Scientist: The target is a DUF4258 domain-containing protein from Methanomicrobia: MDYDKIKKLTKEKKILITDHAWEAIDKREISTKEVISVILNGEIIEEYKEDKPCPSSLILGFVGSRSIHVLVALCKEHIRIITTYEPDAAKWVDYRFRKKEGK

The starting nanobody, numbered sequentially along its chain, is: QVQLVESGGGLVQPGGSLRLSCAASGFTFSRSAMTWVRQAPGKGPEWIATIIGDDMTGYADSTKGRFTISRDNAKNTLYLQMTSLKPEDTALYYCARPKYLWPGGVEYAYRGPGTQVTVSS

Here is the predicted structure of the unmutated complex.
Amino acid sequence: MDYDKIKKLTKEKKILITDHAWEAIDKREISTKEVISVILNGEIIEEYKEDKPCPSSLILGFVGSRSIHVLVALCKEHIRIITTYEPDAAKWVDYRFRKKEGK
Amino acid sequence: QVQLVESGGGLVQPGGSLRLSCAASGFTFSRSAMTWVRQAPGKGPEWIATIIGDDMTGYADSTKGRFTISRDNAKNTLYLQMTSLKPEDTALYYCARPKYLWPGGVEYAYRGPGTQVTVSS
């Protein structure tokens, strides 16, 4: 996934926020400004190259003491914010690595 | 449920000023980006300004330097301060929770019914 292009489009404000992402922002107390900050300053921890209509990446970042995941789709001329949440320690190691069920 | 209600429009002379307000409810206003859009009779919608957080703002070239977007999160209210008004600013002005943040994009998740601004001698 081309993170430089994701950052470029984000800085240009070429961002679509899906209805689901707005619901996540409201429900999980994560602001639009915080989502943008995570995209610009975070790291890609997973990629979903087969996602439709556009490939997506899971980005990890931090705002103060909060760890935040943002799921971003990279489309040709814009990015789409799909969802955002704080990673659940029951499912993630170091906020980055999925825990395997039973291994 | 999301509600946005604009006010502050009216008839004003060229060169005059108005401050538009948008009262928001049904979502956490302070966490949301907010936008102003206008639509003149017989024309498509035109993006005016967007605010993200307290101080990350963008403006359309047509109104840059004359219009200022701001917000008061304690009052759940978005503002558009308009100065040096021209007849071509005559339009229905509405606030929105945008889908697209980019200038020129006028898709929105929700918008208000709008407030009319008429600039005429």
């Amino acid at each position: 996934m081309d993170y430089d292009k994701i950052k470029k489009l984000t800085k240009e404000k070429k961002i679509l926020i899906t209805d689901h992402a707005w619901e996540a922002i409201d429900k999980r107390e994560i602001s639009t400004k915080e989502v943008i900050s995570v995209i610009l300053n975070g790291e890609i921890i997973e990629e979903y190259k087969e996602d439709k209509p556009c490939p997506s990446s899971l980005i990890l970042g931090f705002v103060g003491s909060r760890s935040i995941h943002v799921l971003v789709a990279l489309c040709k001329e814009h990015i789409r914010i799909i969802t955002t949440y704080e990673p659940d320690a029951a499912k993630w190691v170091d906020y980055r690595f999925r825990k395997k069920e039973g291994k | 449920q999301v509600q946005l209600v604009e006010s502050g429009g009216g008839l004003v002379q060229p060169g005059g000023s108005l401050r538009l307000s948008c009262a928001a409810s049904g979502f956490t206003f302070s966490r949301s980006a907010m936008t102003w859009v206008r639509q003149a009779p017989g024309k498509g919608p035109e993006w005016i300004a967007t605010i993200i957080g307290d101080d990350m703002t963008g403006y359309a070239d047509s109104t840059k330097g004359r219009f200022t977007i701001s917000r008061d999160n304690a009052k759940n209210t978005l503002y558009l301060q308009m100065t040096s008004l021209k007849p071509e600013d005559t339009a229905l002005y509405y606030c929105a929770r945008p889908k697209y943040l980019w200038p020129g994009g006028v898709e929105y998740a929700y918008r208000g019914p709008g407030t009319q601004v008429t600039v005429s001698s």

Colleague: Every structure and binding outcome discussed here is computed rather than measured.

Scientist: Binder G53, in CDR2, just grazes target K33. How would you characterise the effect of G53W?

Colleague: Unfavourable: predicted binding suffers. The variant has no reliable placement on the target, so I can only infer that tryptophan is too bulky here.

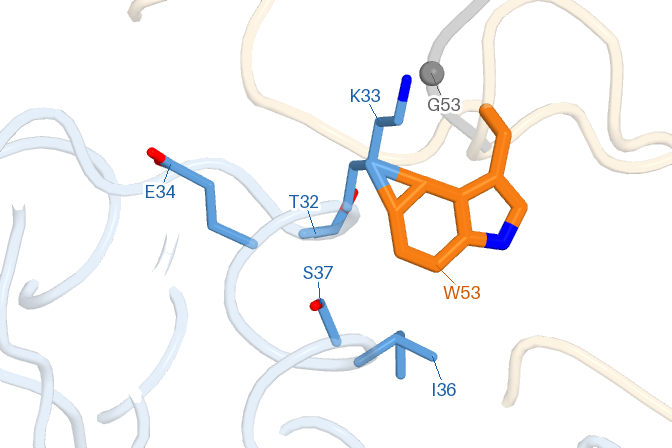
Close-up of G53W, with the old residue gray, the new one orange, and target T32, K33, E34, I36 and S37 blue. The close-ups each come from a single predicted structure, whose polar contacts are dashed; only those that persist from model to model count as bonds in the text.

Scientist: Binder G105, in CDR3, makes no consistent target contact. Does G105S make a better binder?

Colleague: No, a worse one in the prediction, with no dependable bound arrangement. Contacts don't explain this, though the loop may need glycine's backbone freedom.

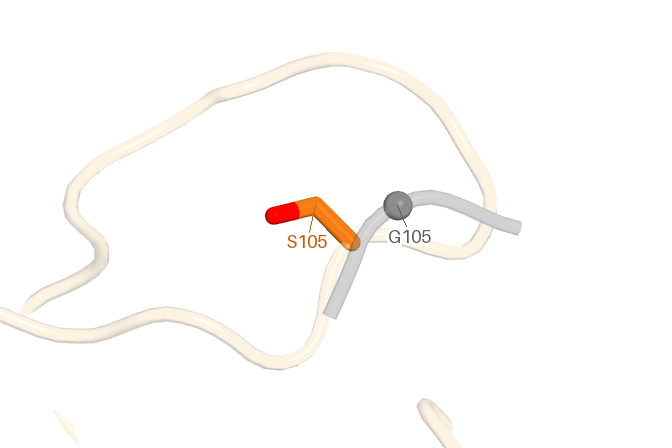
G105S, with no target residue near enough to draw.

Scientist: Binder T28, in CDR1, brushes target D26. What consequence does T28S have?

Colleague: Predicted binding becomes much stronger, making this the best design so far. The S28 backbone hydrogen-bonds to target D26, while binder M56 loses contact with target K13. Dropping threonine's methyl may let the loop settle closer to the target helix.

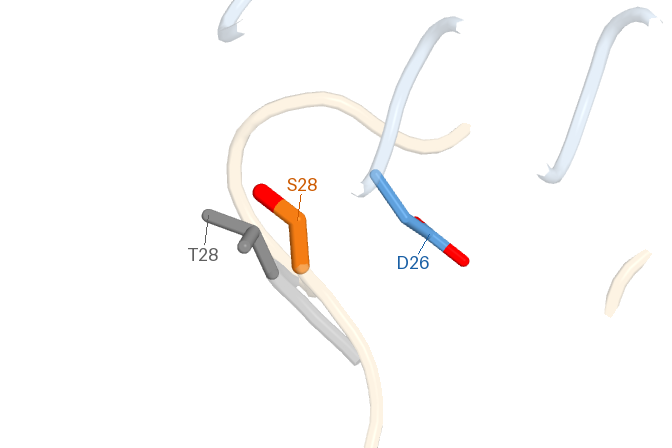
T28S beside target D26.

Scientist: With T28S carried forward, what is your estimate for S32F? That CDR1 serine rests against target W22.

Colleague: It greatly weakens binding, by this estimate. No clear binding mode emerges, probably because a phenyl ring cannot fit where serine meets the target's tryptophan.

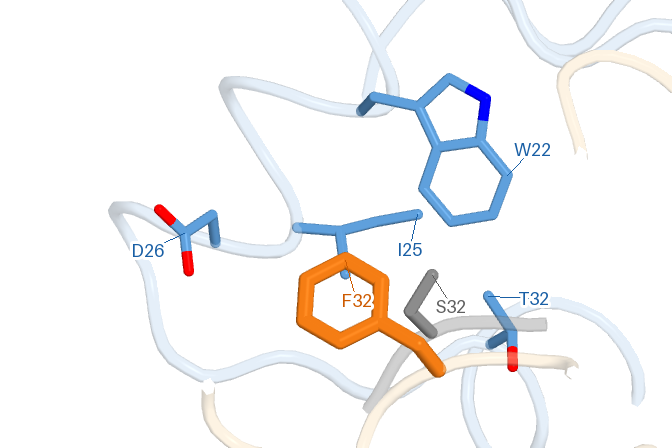
S32F with target W22, I25, D26 and T32.

Scientist: Binder F27, also in CDR1, has only glancing contact with target D26. What is the effect of F27R?

Colleague: Very unfavourable for predicted binding, and the nanobody's placement becomes uncertain. Arginine could in principle pair with aspartate, but the phenylalanine may matter more as a support for the loop's shape.

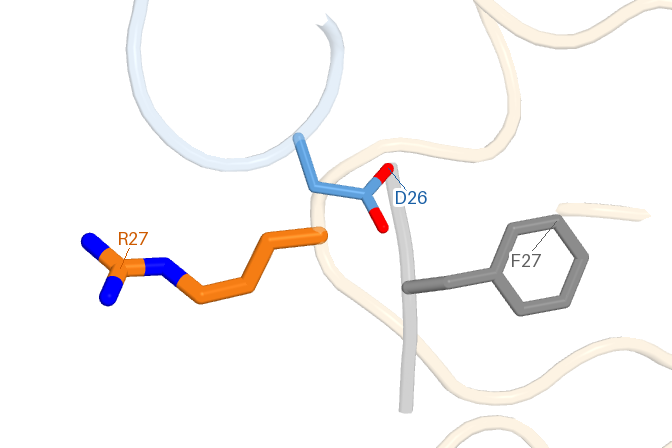
F27R laid onto the earlier design's pose, with target D26.

Scientist: In the best design so far, A33 of CDR1 lightly touches target W22 and T32. Does A33D improve the binder?

Colleague: No, it is predicted to be far worse, with no convincing complex. Burying a charge in this tight, partly hydrophobic spot is likely to be costly.

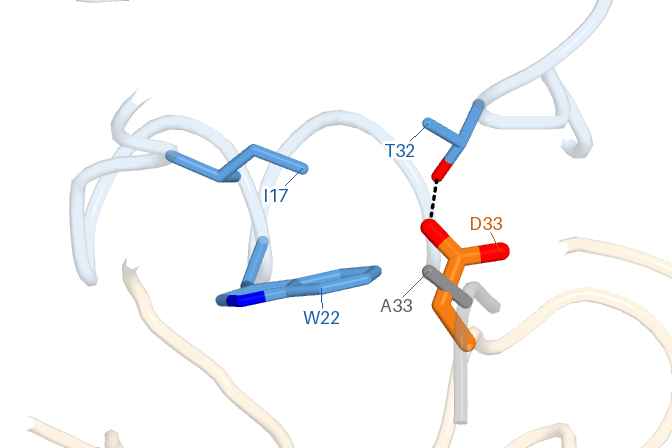
A33D with target I17, W22 and T32.

Scientist: The backbone of binder P98, in CDR3, hydrogen-bonds to target W22. What follows from P98I?

Colleague: Modelled binding becomes much weaker, and no new contacts can be trusted. Proline's ring restricts the backbone, which may keep this stretch of CDR3 shaped to fit the target.

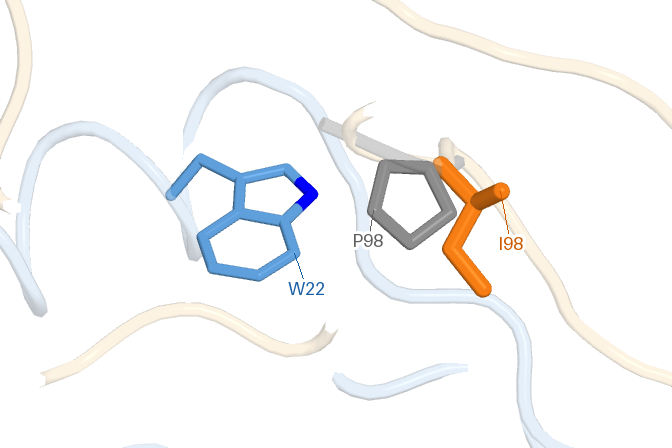
P98I beside target W22.

Scientist: Binder G58, in CDR2, has no lasting contact with the target. Would G58Y strengthen, weaken or preserve binding?

Colleague: Strengthen it greatly, by this estimate, so the mutation joins T28S in the best design so far. Y58 lies against target K13, and binder M56 regains its contact with that lysine. The aromatic ring probably covers the lysine's hydrocarbon stem, which glycine cannot reach.

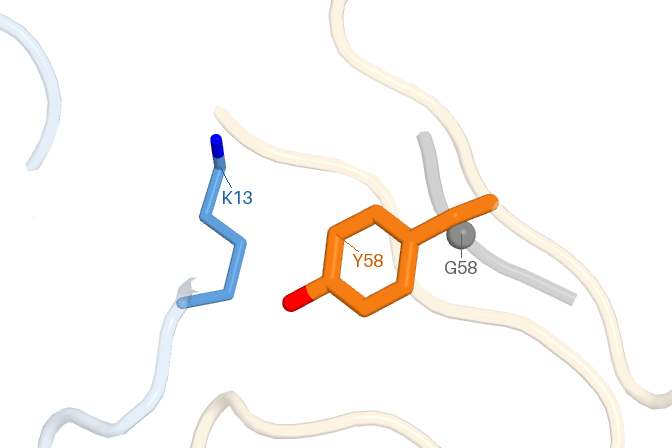
G58Y beside target K13.

Scientist: Binder S28 now sits against target D26 and hydrogen-bonds to it through its own backbone. How would you characterise S28Y?

Colleague: Unfavourable: computed binding suffers. Tyrosine still touches target D26, but the hydrogen bond is gone. Together with the threonine result, this suggests that a small side chain lets the backbone approach best.

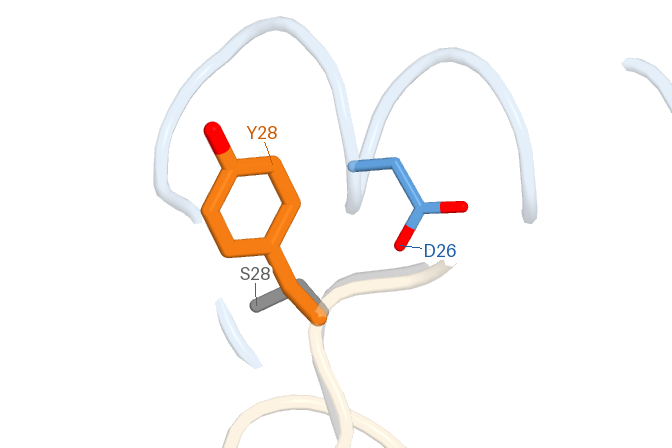
S28Y beside target D26.

Scientist: Binder R97, in CDR3, leans on target W22 and forms a salt bridge with target D26. Is the R97W variant a better binder?

Colleague: No, it is predicted to be a much worse one, without a settled position on the target. The charge is gone, and the rigid indole may not fit where flexible arginine does.

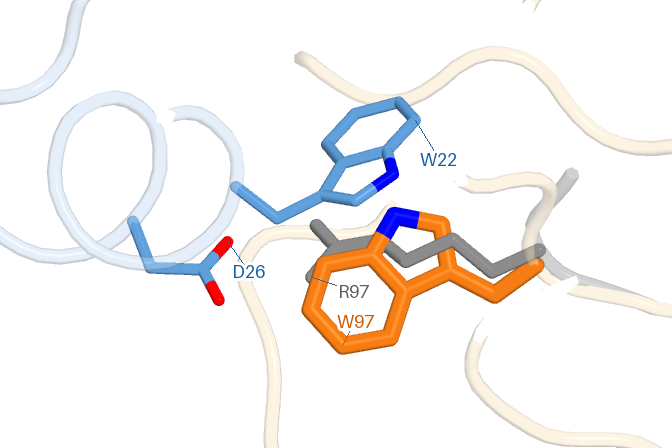
R97W laid onto the earlier design's pose, with target W22 and D26.

Scientist: What happens with R97I, replacing that same partner of target W22 and D26?

Colleague: Predicted binding is about unchanged, and the best design so far keeps arginine. I97 still touches target W22 but has no salt bridge. Binder F27 gains contact with W22, and binder S28 gains hydrogen bonds to the backbone and side chain of D26. Meanwhile, target W22 loses its contact with binder S32 and its hydrogen bond with binder P98, and binder K99 parts from target L16. These changes may cancel out, and the salt bridge appears replaceable.

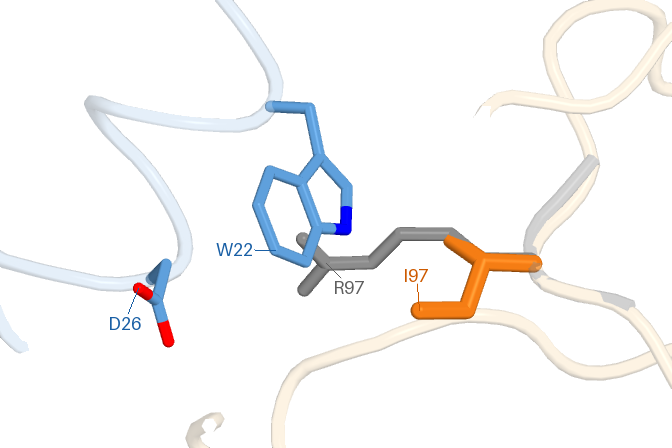
R97I with target W22 and D26.

Scientist: Binder L101, in CDR3, nestles against target I15 and I17, with a backbone-to-backbone hydrogen bond to I15. What is your estimate for L101W?

Colleague: It weakens predicted binding sharply, leaving no trustworthy bound structure. Tryptophan is probably too large for this hydrophobic patch and may push the loop off the target strand.

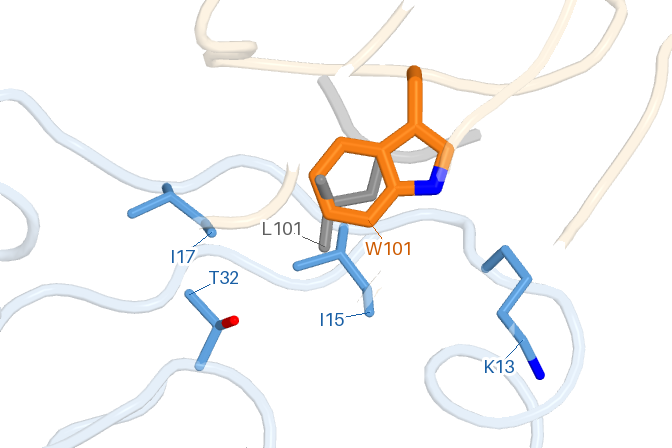
L101W with target K13, I15, I17 and T32.

Scientist: In the best design so far, the A33 backbone hydrogen-bonds to target T32. What effect does A33V have?

Colleague: An unfavourable one: modelled binding suffers. Valine presses against target W22 and T32, but the hydrogen bond disappears, as does the contact of binder I52 with T32. Like aspartate, valine may simply need more room than this site offers.

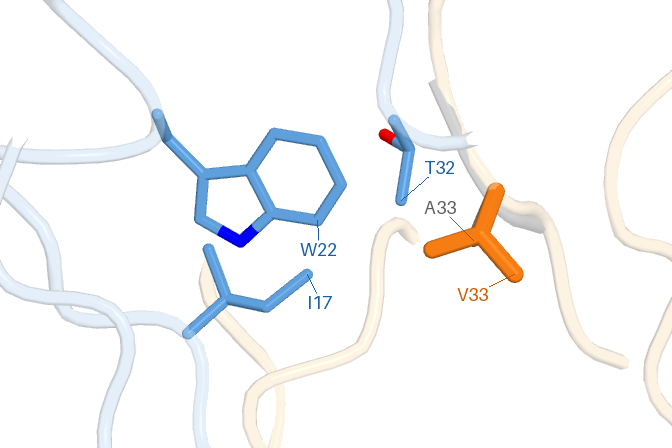
A33V with target I17, W22 and T32.

Scientist: Returning to binder R97, with its contact to target W22 and salt bridge to target D26, does R97G make a better binder?

Colleague: No, a far worse one by prediction, with no well-defined complex. Glycine can supply neither interaction. Since isoleucine is tolerated and tryptophan is not, the position seems to need a side chain that covers target W22 without crowding it.

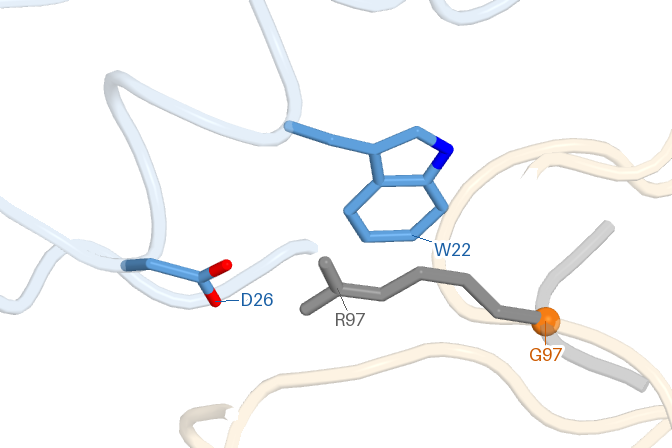
R97G laid onto the earlier design's pose, with target W22 and D26.

Scientist: Binder Y100, in CDR3, lies against target L16. What does Y100I do to binding?

Colleague: Predicted binding becomes stronger, and the mutation enters the best design so far. I100 keeps the contact with target L16. Elsewhere, binder R31 gains a hydrogen bond to the backbone of target E29, while binder D55 loses its salt bridge with target K33. Isoleucine favours an extended backbone, which may suit a segment running alongside a target strand.

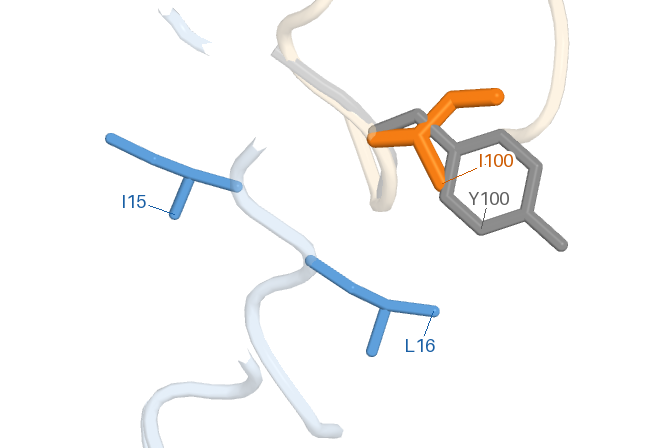
Y100I with target I15 and L16.

Scientist: Binder L101 still pairs with the backbone of target I15 and touches both I15 and I17. Would L101V strengthen, weaken or preserve binding?

Colleague: Weaken it greatly, by this estimate. Yet valine keeps those interactions, binder D55 recovers its salt bridge with target K33, and binder P98 gains contact with target W22. The contacts don't explain the drop; perhaps the shorter side chain fills the space less well.

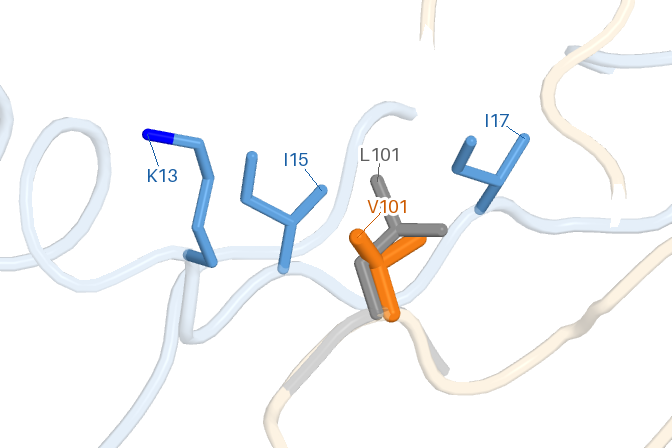
L101V with target K13, I15 and I17.

Scientist: Which design is best overall?

Colleague: The one carrying T28S, G58Y and Y100I. It is predicted to bind far better than the start, with a confidently modelled interface: QVQLVESGGGLVQPGGSLRLSCAASGFSFSRSAMTWVRQAPGKGPEWIATIIGDDMTYYADSTKGRFTISRDNAKNTLYLQMTSLKPEDTALYYCARPKILWPGGVEYAYRGPGTQVTVSS

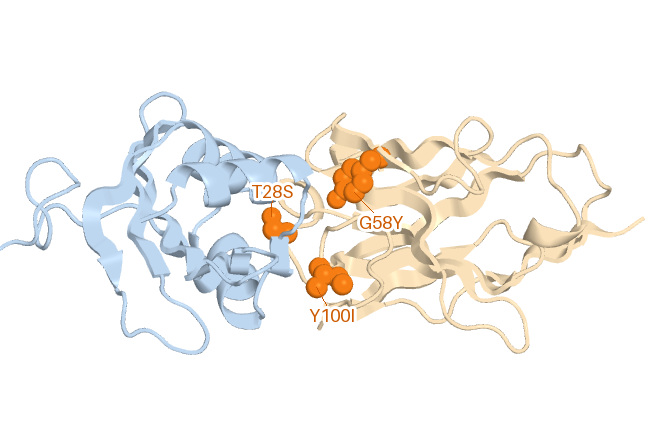
The whole final complex, target pale blue and binder pale orange, with the side chains changed by T28S, G58Y and Y100I as orange spheres.

Scientist: What does this target want from a binder?

Colleague: The predictions favour a CDR3 that runs along the target's strand, with binder K99, L101 and W102 bonding backbone to backbone with target I17, I15 and K13, respectively. They prefer isoleucine to tyrosine at binder position 100, against target L16, and leucine to either valine or tryptophan at 101.

At the target helix bearing W22 and D26, they favour small binder residues: serine at 28 and 32, and alanine at 33. Proline suits binder position 98, and arginine or isoleucine suits 97. Tyrosine at 58 joins binder I52 and M56 around target K13. Binder R31 holds the target stretch from E29 to T32, although no variant tests it.

The predictions argue against added bulk at binder positions 28, 32, 33 and 53, a negative charge at 33, and glycine or tryptophan at 97. They also favour keeping binder F27 and G105, which make little or no target contact but may help shape the loops that do.